# Tuning a nanobody against an autophagy-related protein

Target, a eukaryotic autophagy-related protein: MAKSSFKQEHDLEKRRAEASRIREKYTDRIPVIVEKAERSDIPNIDKKKYLVPADLTVGQFVYVIRKRIKLSAEKAIFIFVDNVLPPTGAIMSSIYDEKKDEDGFLYVTYSGENTFGDLNLV

Starting nanobody: QVQLVETGGGLVQPGGSLRLSCTASGFTIDNHIFNWVRQAPGKGLEWLSGIIGAVGQTYYADSVKGRFTISRDNAKNTLYLQMNSLQPDDTAVYFCAKAEITLKDDIISLKFDIWGQGTQVTVSS

The two are predicted to dock like this:
Amino acid sequence: MAKSSFKQEHDLEKRRAEASRIREKYTDRIPVIVEKAERSDIPNIDKKKYLVPADLTVGQFVYVIRKRIKLSAEKAIFIFVDNVLPPTGAIMSSIYDEKKDEDGFLYVTYSGENTFGDLNLV
Amino acid sequence: QVQLVETGGGLVQPGGSLRLSCTASGFTIDNHIFNWVRQAPGKGLEWLSGIIGAVGQTYYADSVKGRFTISRDNAKNTLYLQMNSLQPDDTAVYFCAKAEITLKDDIISLKFDIWGQGTQVTVSS
Repeated sequence: MAKSSFKQEHDLEKRRAEASRIREKYTDRIPVIVEKAERSDIPNIDKKKYLVPADLTVGQFVYVIRKRIKLSAEKAIFIFVDNVLPPTGAIMSSIYDEKKDEDGFLYVTYSGENTFGDLNLV
Repeated sequence: QVQLVETGGGLVQPGGSLRLSCTASGFTIDNHIFNWVRQAPGKGLEWLSGIIGAVGQTYYADSVKGRFTISRDNAKNTLYLQMNSLQPDDTAVYFCAKAEITLKDDIISLKFDIWGQGTQVTVSS
């Protein structure tokens, strides 16, 4: 639903070719695009494309994102795939197999806010 | 010299409980990535649980979620794995390991750079 700048900058054929090239060259990695949720005030990420080990957990991937945006330890971060929070123990390749885009990338958004959790706790 | 040492393994009956300890020396545990991993006889390594960052966020494999609890005590420089409702297929050597996650260009790599020696857990009636 939210626009993807990666999809706006690159047409489908180029994205599909790139995802295929990554999967062929790095058979133990999955190609992932990381973008900030539109409404969030959390810092922007300047690198969107990541080659993620197939056995990396969601929690370990969040740690990479936290370090990349230099988010202080007390600040919350949440990641979403198809607007759903995956469990932190889930394996990234399992999510990829189920939720990858038609172009072969898995799209992940991050936010400083869990809209359901934060609203319920305020 | 950096080291991780597991203790607390042993023989336990099905349905029983056991707490494993992993004590670090030569470095502090308070801001690193630690994991519990096991290897059943004749099988490969199976990741079980992890604790990450200064806050100590935890995560679990589906196979142990609800039964196993990872924790740490920074004052004792020790990690724990509380294992409940143990069954014969939990029989394995259990390792604690420090992980390092690196990003080079756009490639993320996970490496376990310090391993303990392992502790045997046997679940048998």

The site spans target strands carrying Arg29 and Lys49 to Pro53, a helix carrying Gln60, Tyr63 and Val64, and nearby loops. The nanobody's CDR3 pairs its backbone with target Leu51, CDR1 and CDR2 meet the helix, and framework Trp47 rests against target Thr57.

All structures and binding effects here come from computation rather than measurement. Every swap is in the nanobody, numbered sequentially rather than by an antibody scheme.

## 1. Position 109

Swapping serine 109 to threonine leaves predicted binding about the same. Either hydroxyl hydrogen-bonds to target Arg29, and the extra methyl adds no evident contact. The starting sequence remains the current lead.

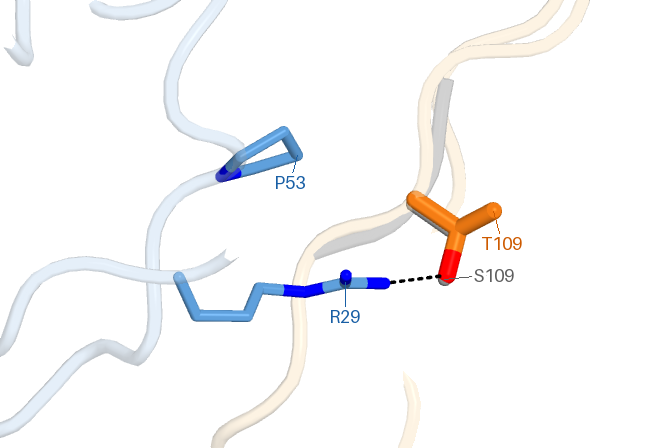
Serine 109 (gray) to threonine (orange), with target Arg29 and Pro53 in blue. In every panel, a dashed line is a polar contact in that particular model; a bond that most other predictions lack is treated as absent in the text.

## 2. Position 59

Tyrosine 59 to histidine is predicted to improve binding and is kept. This CDR2 residue trades a hydrogen bond with target Gln60 for one with Thr57, while staying against Gly59 and Thr88. The smaller polar ring may suit this threonine-lined patch better.

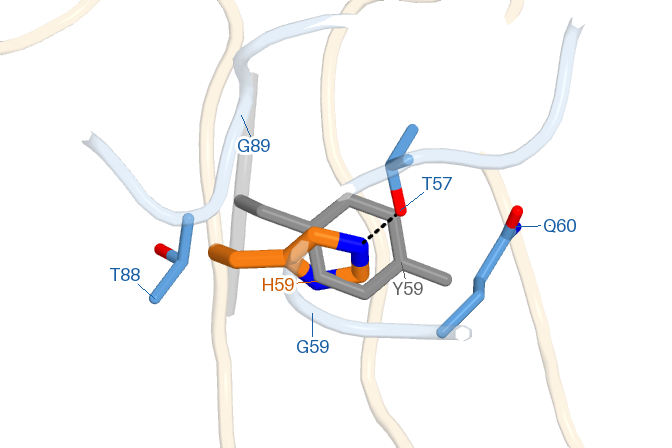
Tyrosine 59 to histidine, with target Thr57, Gln60 and Thr88.

## 3. Position 103

Leucine 103 to tryptophan underperforms the current lead in silico. Leucine lies against target Tyr50 and Arg68, whereas the indole leaves Tyr50 and meets Val64, Lys67 and Arg68. The new helix contacts apparently do not repay that loss, so leucine stays.

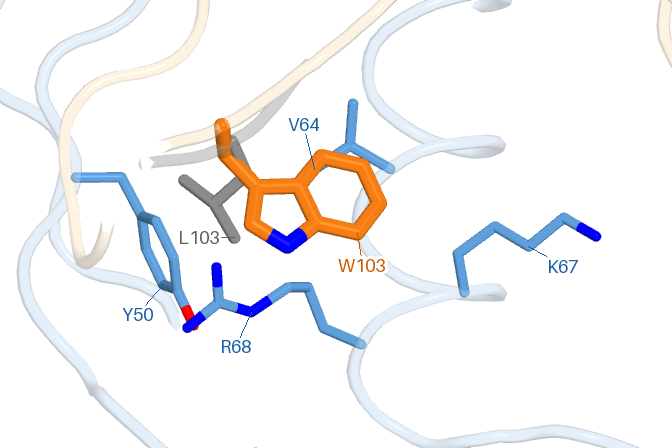
Leucine 103 to tryptophan, with target Tyr50, Val64, Lys67 and Arg68.

## 4. Positions 55, 59 and 110

Together, valine 55 to glycine, histidine 59 to tyrosine and leucine 110 to serine are predicted to impair binding. Gly55 only grazes target Ala73, Ser110 only grazes target Pro53 and Leu56, and the hydrogen bond to target Thr57 disappears. Any of these could matter, and the swaps are dropped.

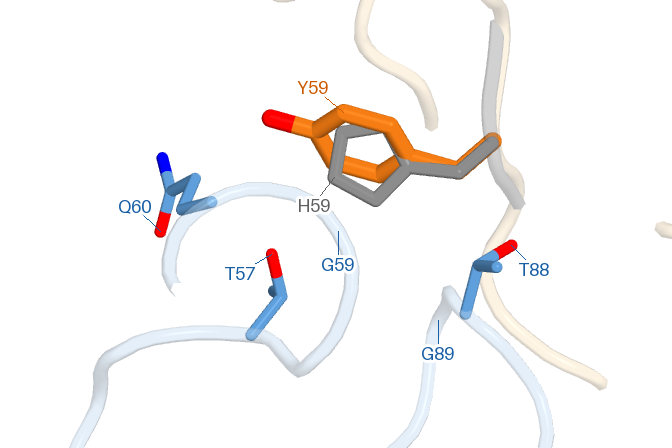
Histidine 59 to tyrosine, with target Thr57, Gly59 and Thr88.

## 5. Positions 57, 59 and 110

This design combines glutamine 57 to methionine, histidine 59 to tyrosine and leucine 110 to alanine, and it underperforms in silico. Met57 reaches target Val122, but the bond to target Thr57 and most contact with Leu56 are lost, plausibly outweighing that gain. The current lead stands.

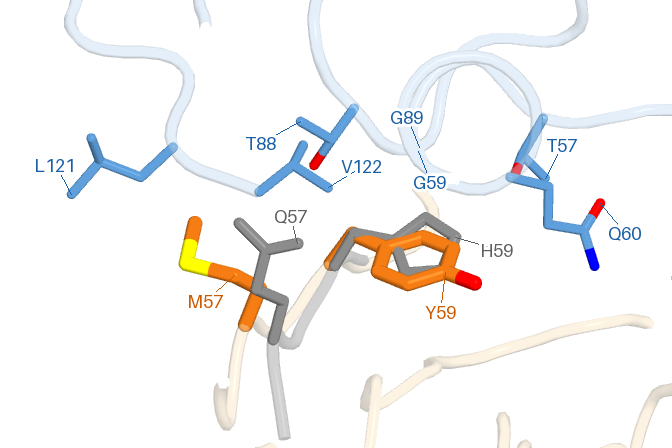
Histidine 59 to tyrosine and glutamine 57 to methionine, with target Thr57, Thr88 and Val122.

## 6. Positions 55 and 57

With valine 55 to tyrosine and glutamine 57 to methionine, the design outperforms the current lead in silico and replaces it. Tyr55 keeps target Ala73 and extends to Arg66, whose long side chain suits an aromatic neighbour. Met57 settles against target Gly59, whereas glutamine only brushed Arg66. Either swap could supply the gain.

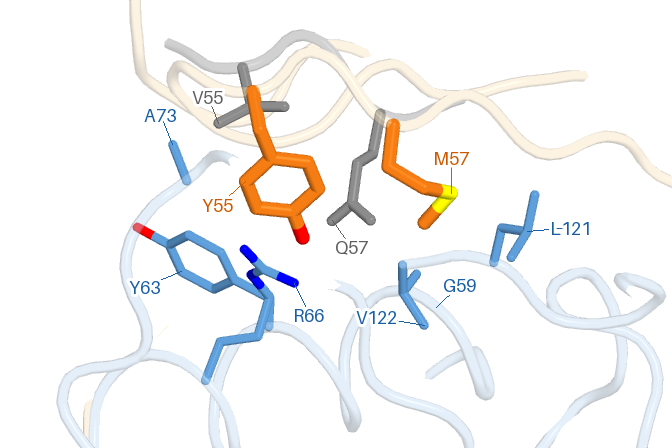
Valine 55 to tyrosine and glutamine 57 to methionine, with target Gly59, Arg66 and Ala73.

## 7. Position 110

On its own, leucine 110 to alanine is predicted to impair binding. Leucine covers target Leu56, while a methyl group scarcely reaches it or Pro53. Lost hydrophobic contact is the likely cost, even though nanobody Tyr55 picks up target Lys75 and Ala76. The swap is not kept.

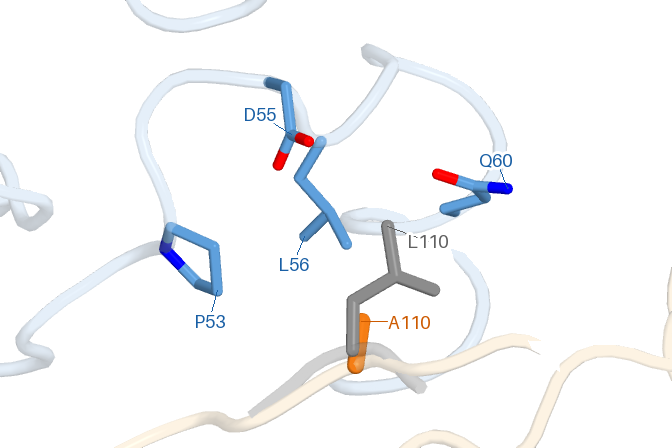
Leucine 110 to alanine, with target Pro53 and Leu56.

## 8. Positions 54, 55 and 59

Combining alanine 54 to proline, tyrosine 55 to glycine and histidine 59 to tyrosine underperforms by a wide margin in silico, so the set is discarded. Gly55 gives up target Arg66 and Ala73, and Tyr59 bonds to target Gln60 instead of Thr57. Position 54 has no stable contact either way, which points tentatively to the other two swaps.

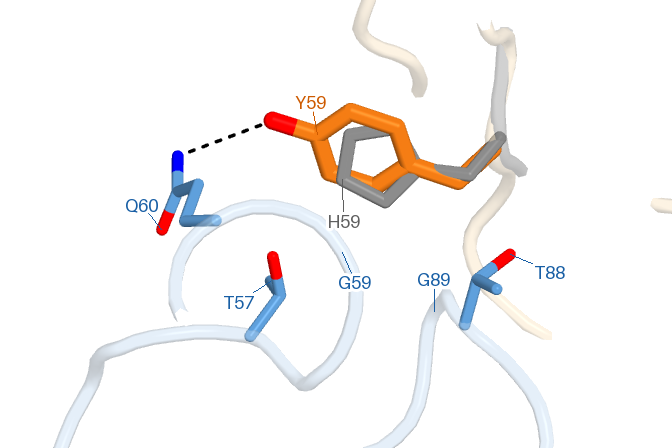
Histidine 59 to tyrosine, with target Thr57, Gln60 and Thr88.

## 9. Positions 54, 105 and 109

Alanine 54 to proline, aspartate 105 to glycine and serine 109 to threonine are jointly predicted to improve binding, and all carry forward. Their own contacts change little: Pro54 skims target Tyr63, Gly105 skims target Lys47, and Thr109 holds target Arg29.

Elsewhere, nanobody Tyr55 and Ile101 gain target Tyr63, and nanobody Asp106 gains a salt bridge to target Lys47, though nanobody Ile52 leaves target Gln60. Proline restricts a backbone and glycine frees it, so they may help by repositioning their neighbours.

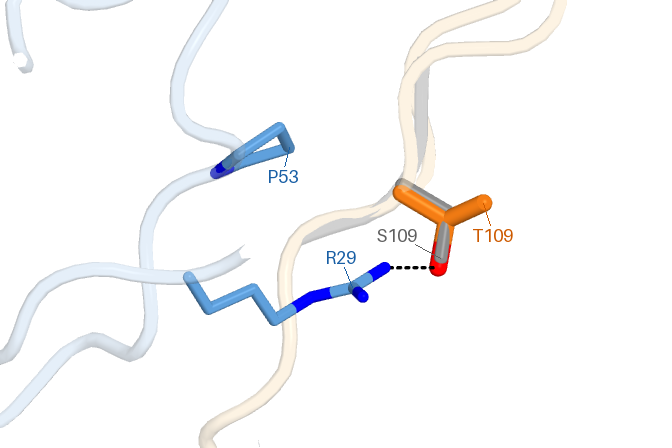
Serine 109 to threonine, with target Arg29 and Pro53.

## 10. Positions 34, 99 and 110

A design with phenylalanine 34 to methionine, alanine 99 to leucine and leucine 110 to alanine outperforms in silico and becomes the current lead. Leu99 reaches target Gln60, which alanine did not, while position 34 stays off the interface. Ala110 loses most contact with target Pro53, Asp55 and Leu56. Since that swap hurt alone in design 7, the others probably compensate for it.

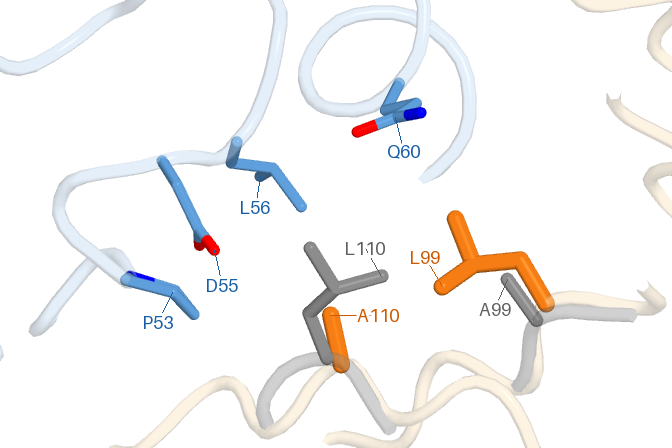
Leucine 110 to alanine and alanine 99 to leucine, with target Pro53, Leu56 and Gln60.

## 11. Positions 33, 55 and 108

Isoleucine 33 to valine, tyrosine 55 to tryptophan and isoleucine 108 to glutamine together underperform severely in silico and are rejected. The complex cannot be modelled reliably, so there are no new contacts to interpret. One suspect is the polar amide replacing Ile108, which sat among target Tyr50, Pro53, Phe61 and Val64.

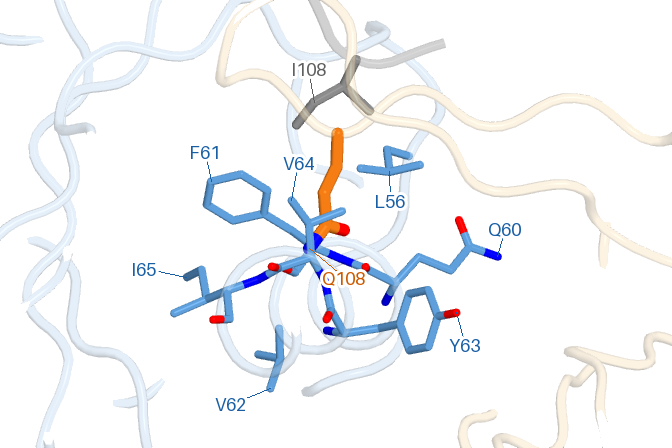
Isoleucine 108 to glutamine, overlaid on the earlier design's pose, with target Leu56, Phe61 and Val64.

## 12. Position 33

Taken alone, isoleucine 33 to valine makes no real difference in silico, and isoleucine stays. Valine still meets target Tyr63, which gains nanobody Pro54 and loses nanobody Ile101 as partners. This suggests that design 11 suffered mainly from its other swaps.

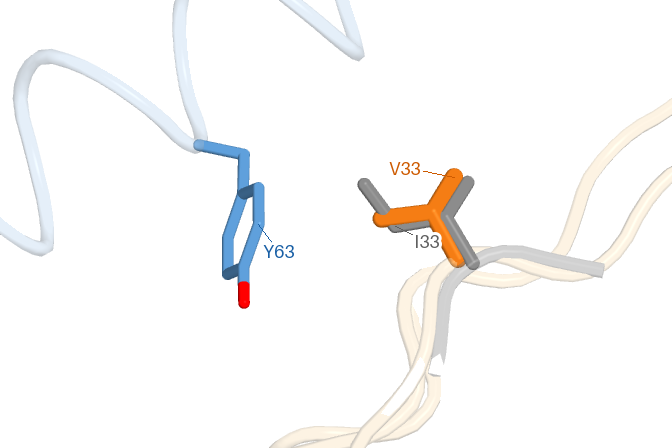
Isoleucine 33 to valine, with target Tyr63.

## 13. Positions 99, 103 and 108

Swapping leucine 99 to asparagine, leucine 103 to phenylalanine and isoleucine 108 to phenylalanine is predicted to impair binding sharply. Asn99 hydrogen-bonds to target Gln60, and Phe103 keeps target Tyr50 while adding Val64 and Arg68. Phe108, however, loses target Tyr50 and the backbone bond to Leu51, and nanobody Trp47 and Ile101 also lose contacts. A bulky ring at 108 may disturb strand pairing, though no swap is isolated here. None is kept.

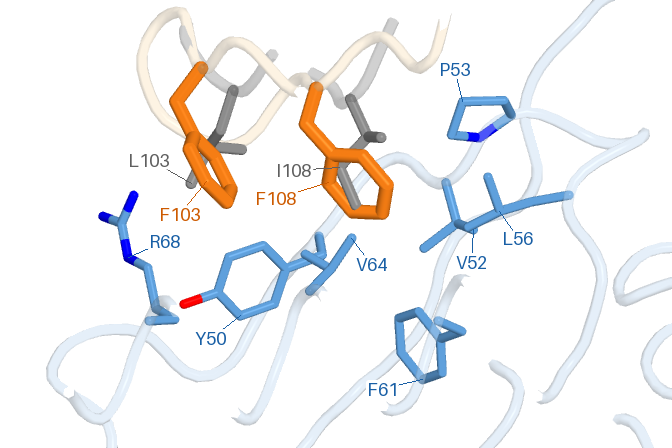
Isoleucine 108 and leucine 103, each to phenylalanine, with target Tyr50, Phe61 and Val64.

## 14. Positions 35 and 105

Pairing asparagine 35 to arginine with glycine 105 to tyrosine greatly underperforms in silico, and both are dropped. Neither position makes more than glancing contact before or after, so their own contacts explain little. Nanobody Asp106 does lose its salt bridge to target Lys47, perhaps because the adjacent backbone is less flexible.

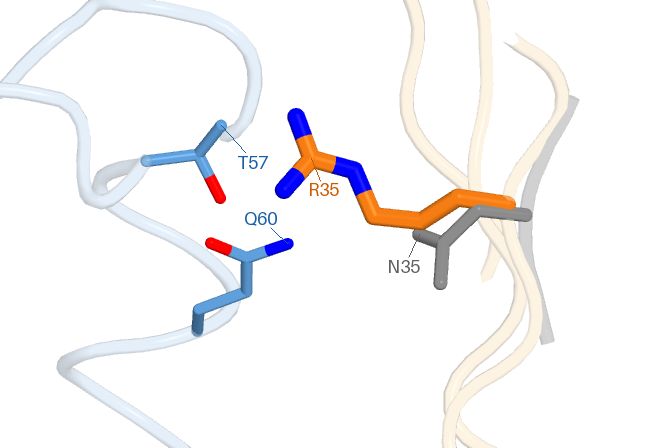
Asparagine 35 to arginine, with target Thr57 and Gln60.

## 15. Positions 33, 105 and 109

Isoleucine 33 to aspartate, glycine 105 to tyrosine and threonine 109 to aspartate are predicted to impair binding heavily, leaving the current lead unchanged. Asp109 forms a salt bridge with target Arg29, but target Tyr63 loses nanobody residues 33, 55 and 101, and Tyr55 also leaves target Arg66. A carboxylate at 33 plausibly disrupts this hydrophobic cluster.

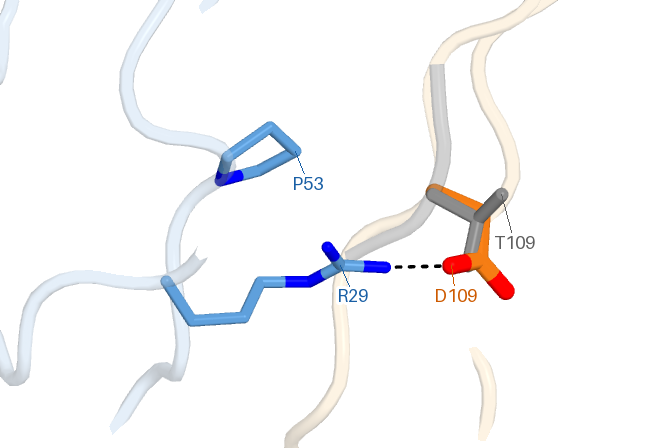
Threonine 109 to aspartate, with target Arg29 and Pro53.

## 16. Positions 54, 55 and 59

With proline 54 to alanine, tyrosine 55 to valine and histidine 59 to tyrosine, the design strongly underperforms in silico and is set aside. Val55 keeps target Ala73 but misses Tyr63 and Arg66, and Tyr59 lacks the bond to target Thr57. Undoing these CDR2 contacts together probably explains the drop.

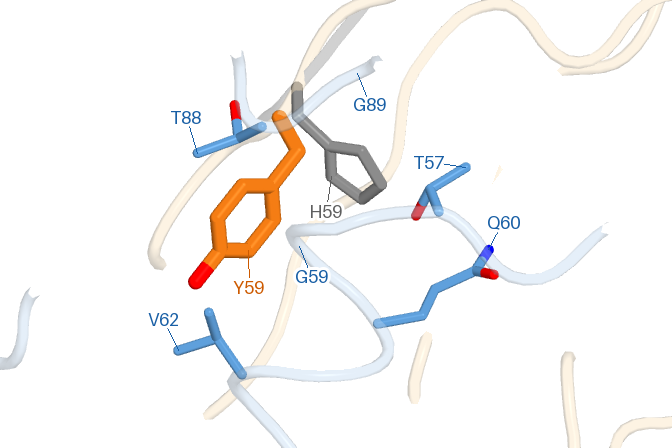
Histidine 59 to tyrosine, with target Thr57, Gly59 and Thr88.

## What this target wants

The best overall is design 10, predicted to bind far better than the start. It carries Met34, Pro54, Tyr55, Met57, His59, Leu99, Gly105, Thr109 and Ala110.

Final sequence: QVQLVETGGGLVQPGGSLRLSCTASGFTIDNHIMNWVRQAPGKGLEWLSGIIGPYGMTHYADSVKGRFTISRDNAKNTLYLQMNSLQPDDTAVYFCAKLEITLKGDIITAKFDIWGQGTQVTVSS

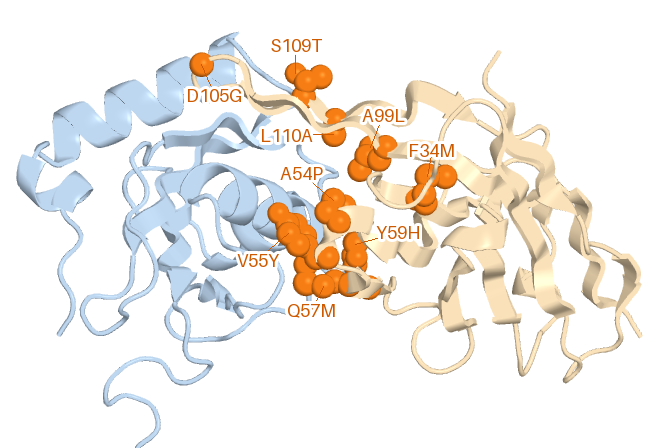
The final complex, with the target pale blue, the nanobody pale orange and changed side chains as orange spheres.

The predictions favor a CDR3 whose Asp106 and Ile108 pair with the backbone of target Leu51. Acidic Asp106 complements target Lys47 and Lys49, Ile107 covers target Tyr26, and aliphatic Ile108 fits among target Tyr50, Pro53, Phe61 and Val64. Leucine suits position 103, and either serine or threonine at 109 serves target Arg29.

Along the helix, they favor hydrophobic residues at 33, 52 and 101 around target Tyr63, tyrosine at 55 reaching target Arg66, and histidine at 59 bonding to target Thr57. Pro54, Met57, Leu99 and Gly105, like Tyr55, were favored only in combinations.

The models disfavor tryptophan at 103 and shortening Leu110 on its own. On the less certain evidence of combined swaps, they also argue against polar or aromatic residues at 108, charges at 33 or 35, tyrosine at 105 and small side chains at 55.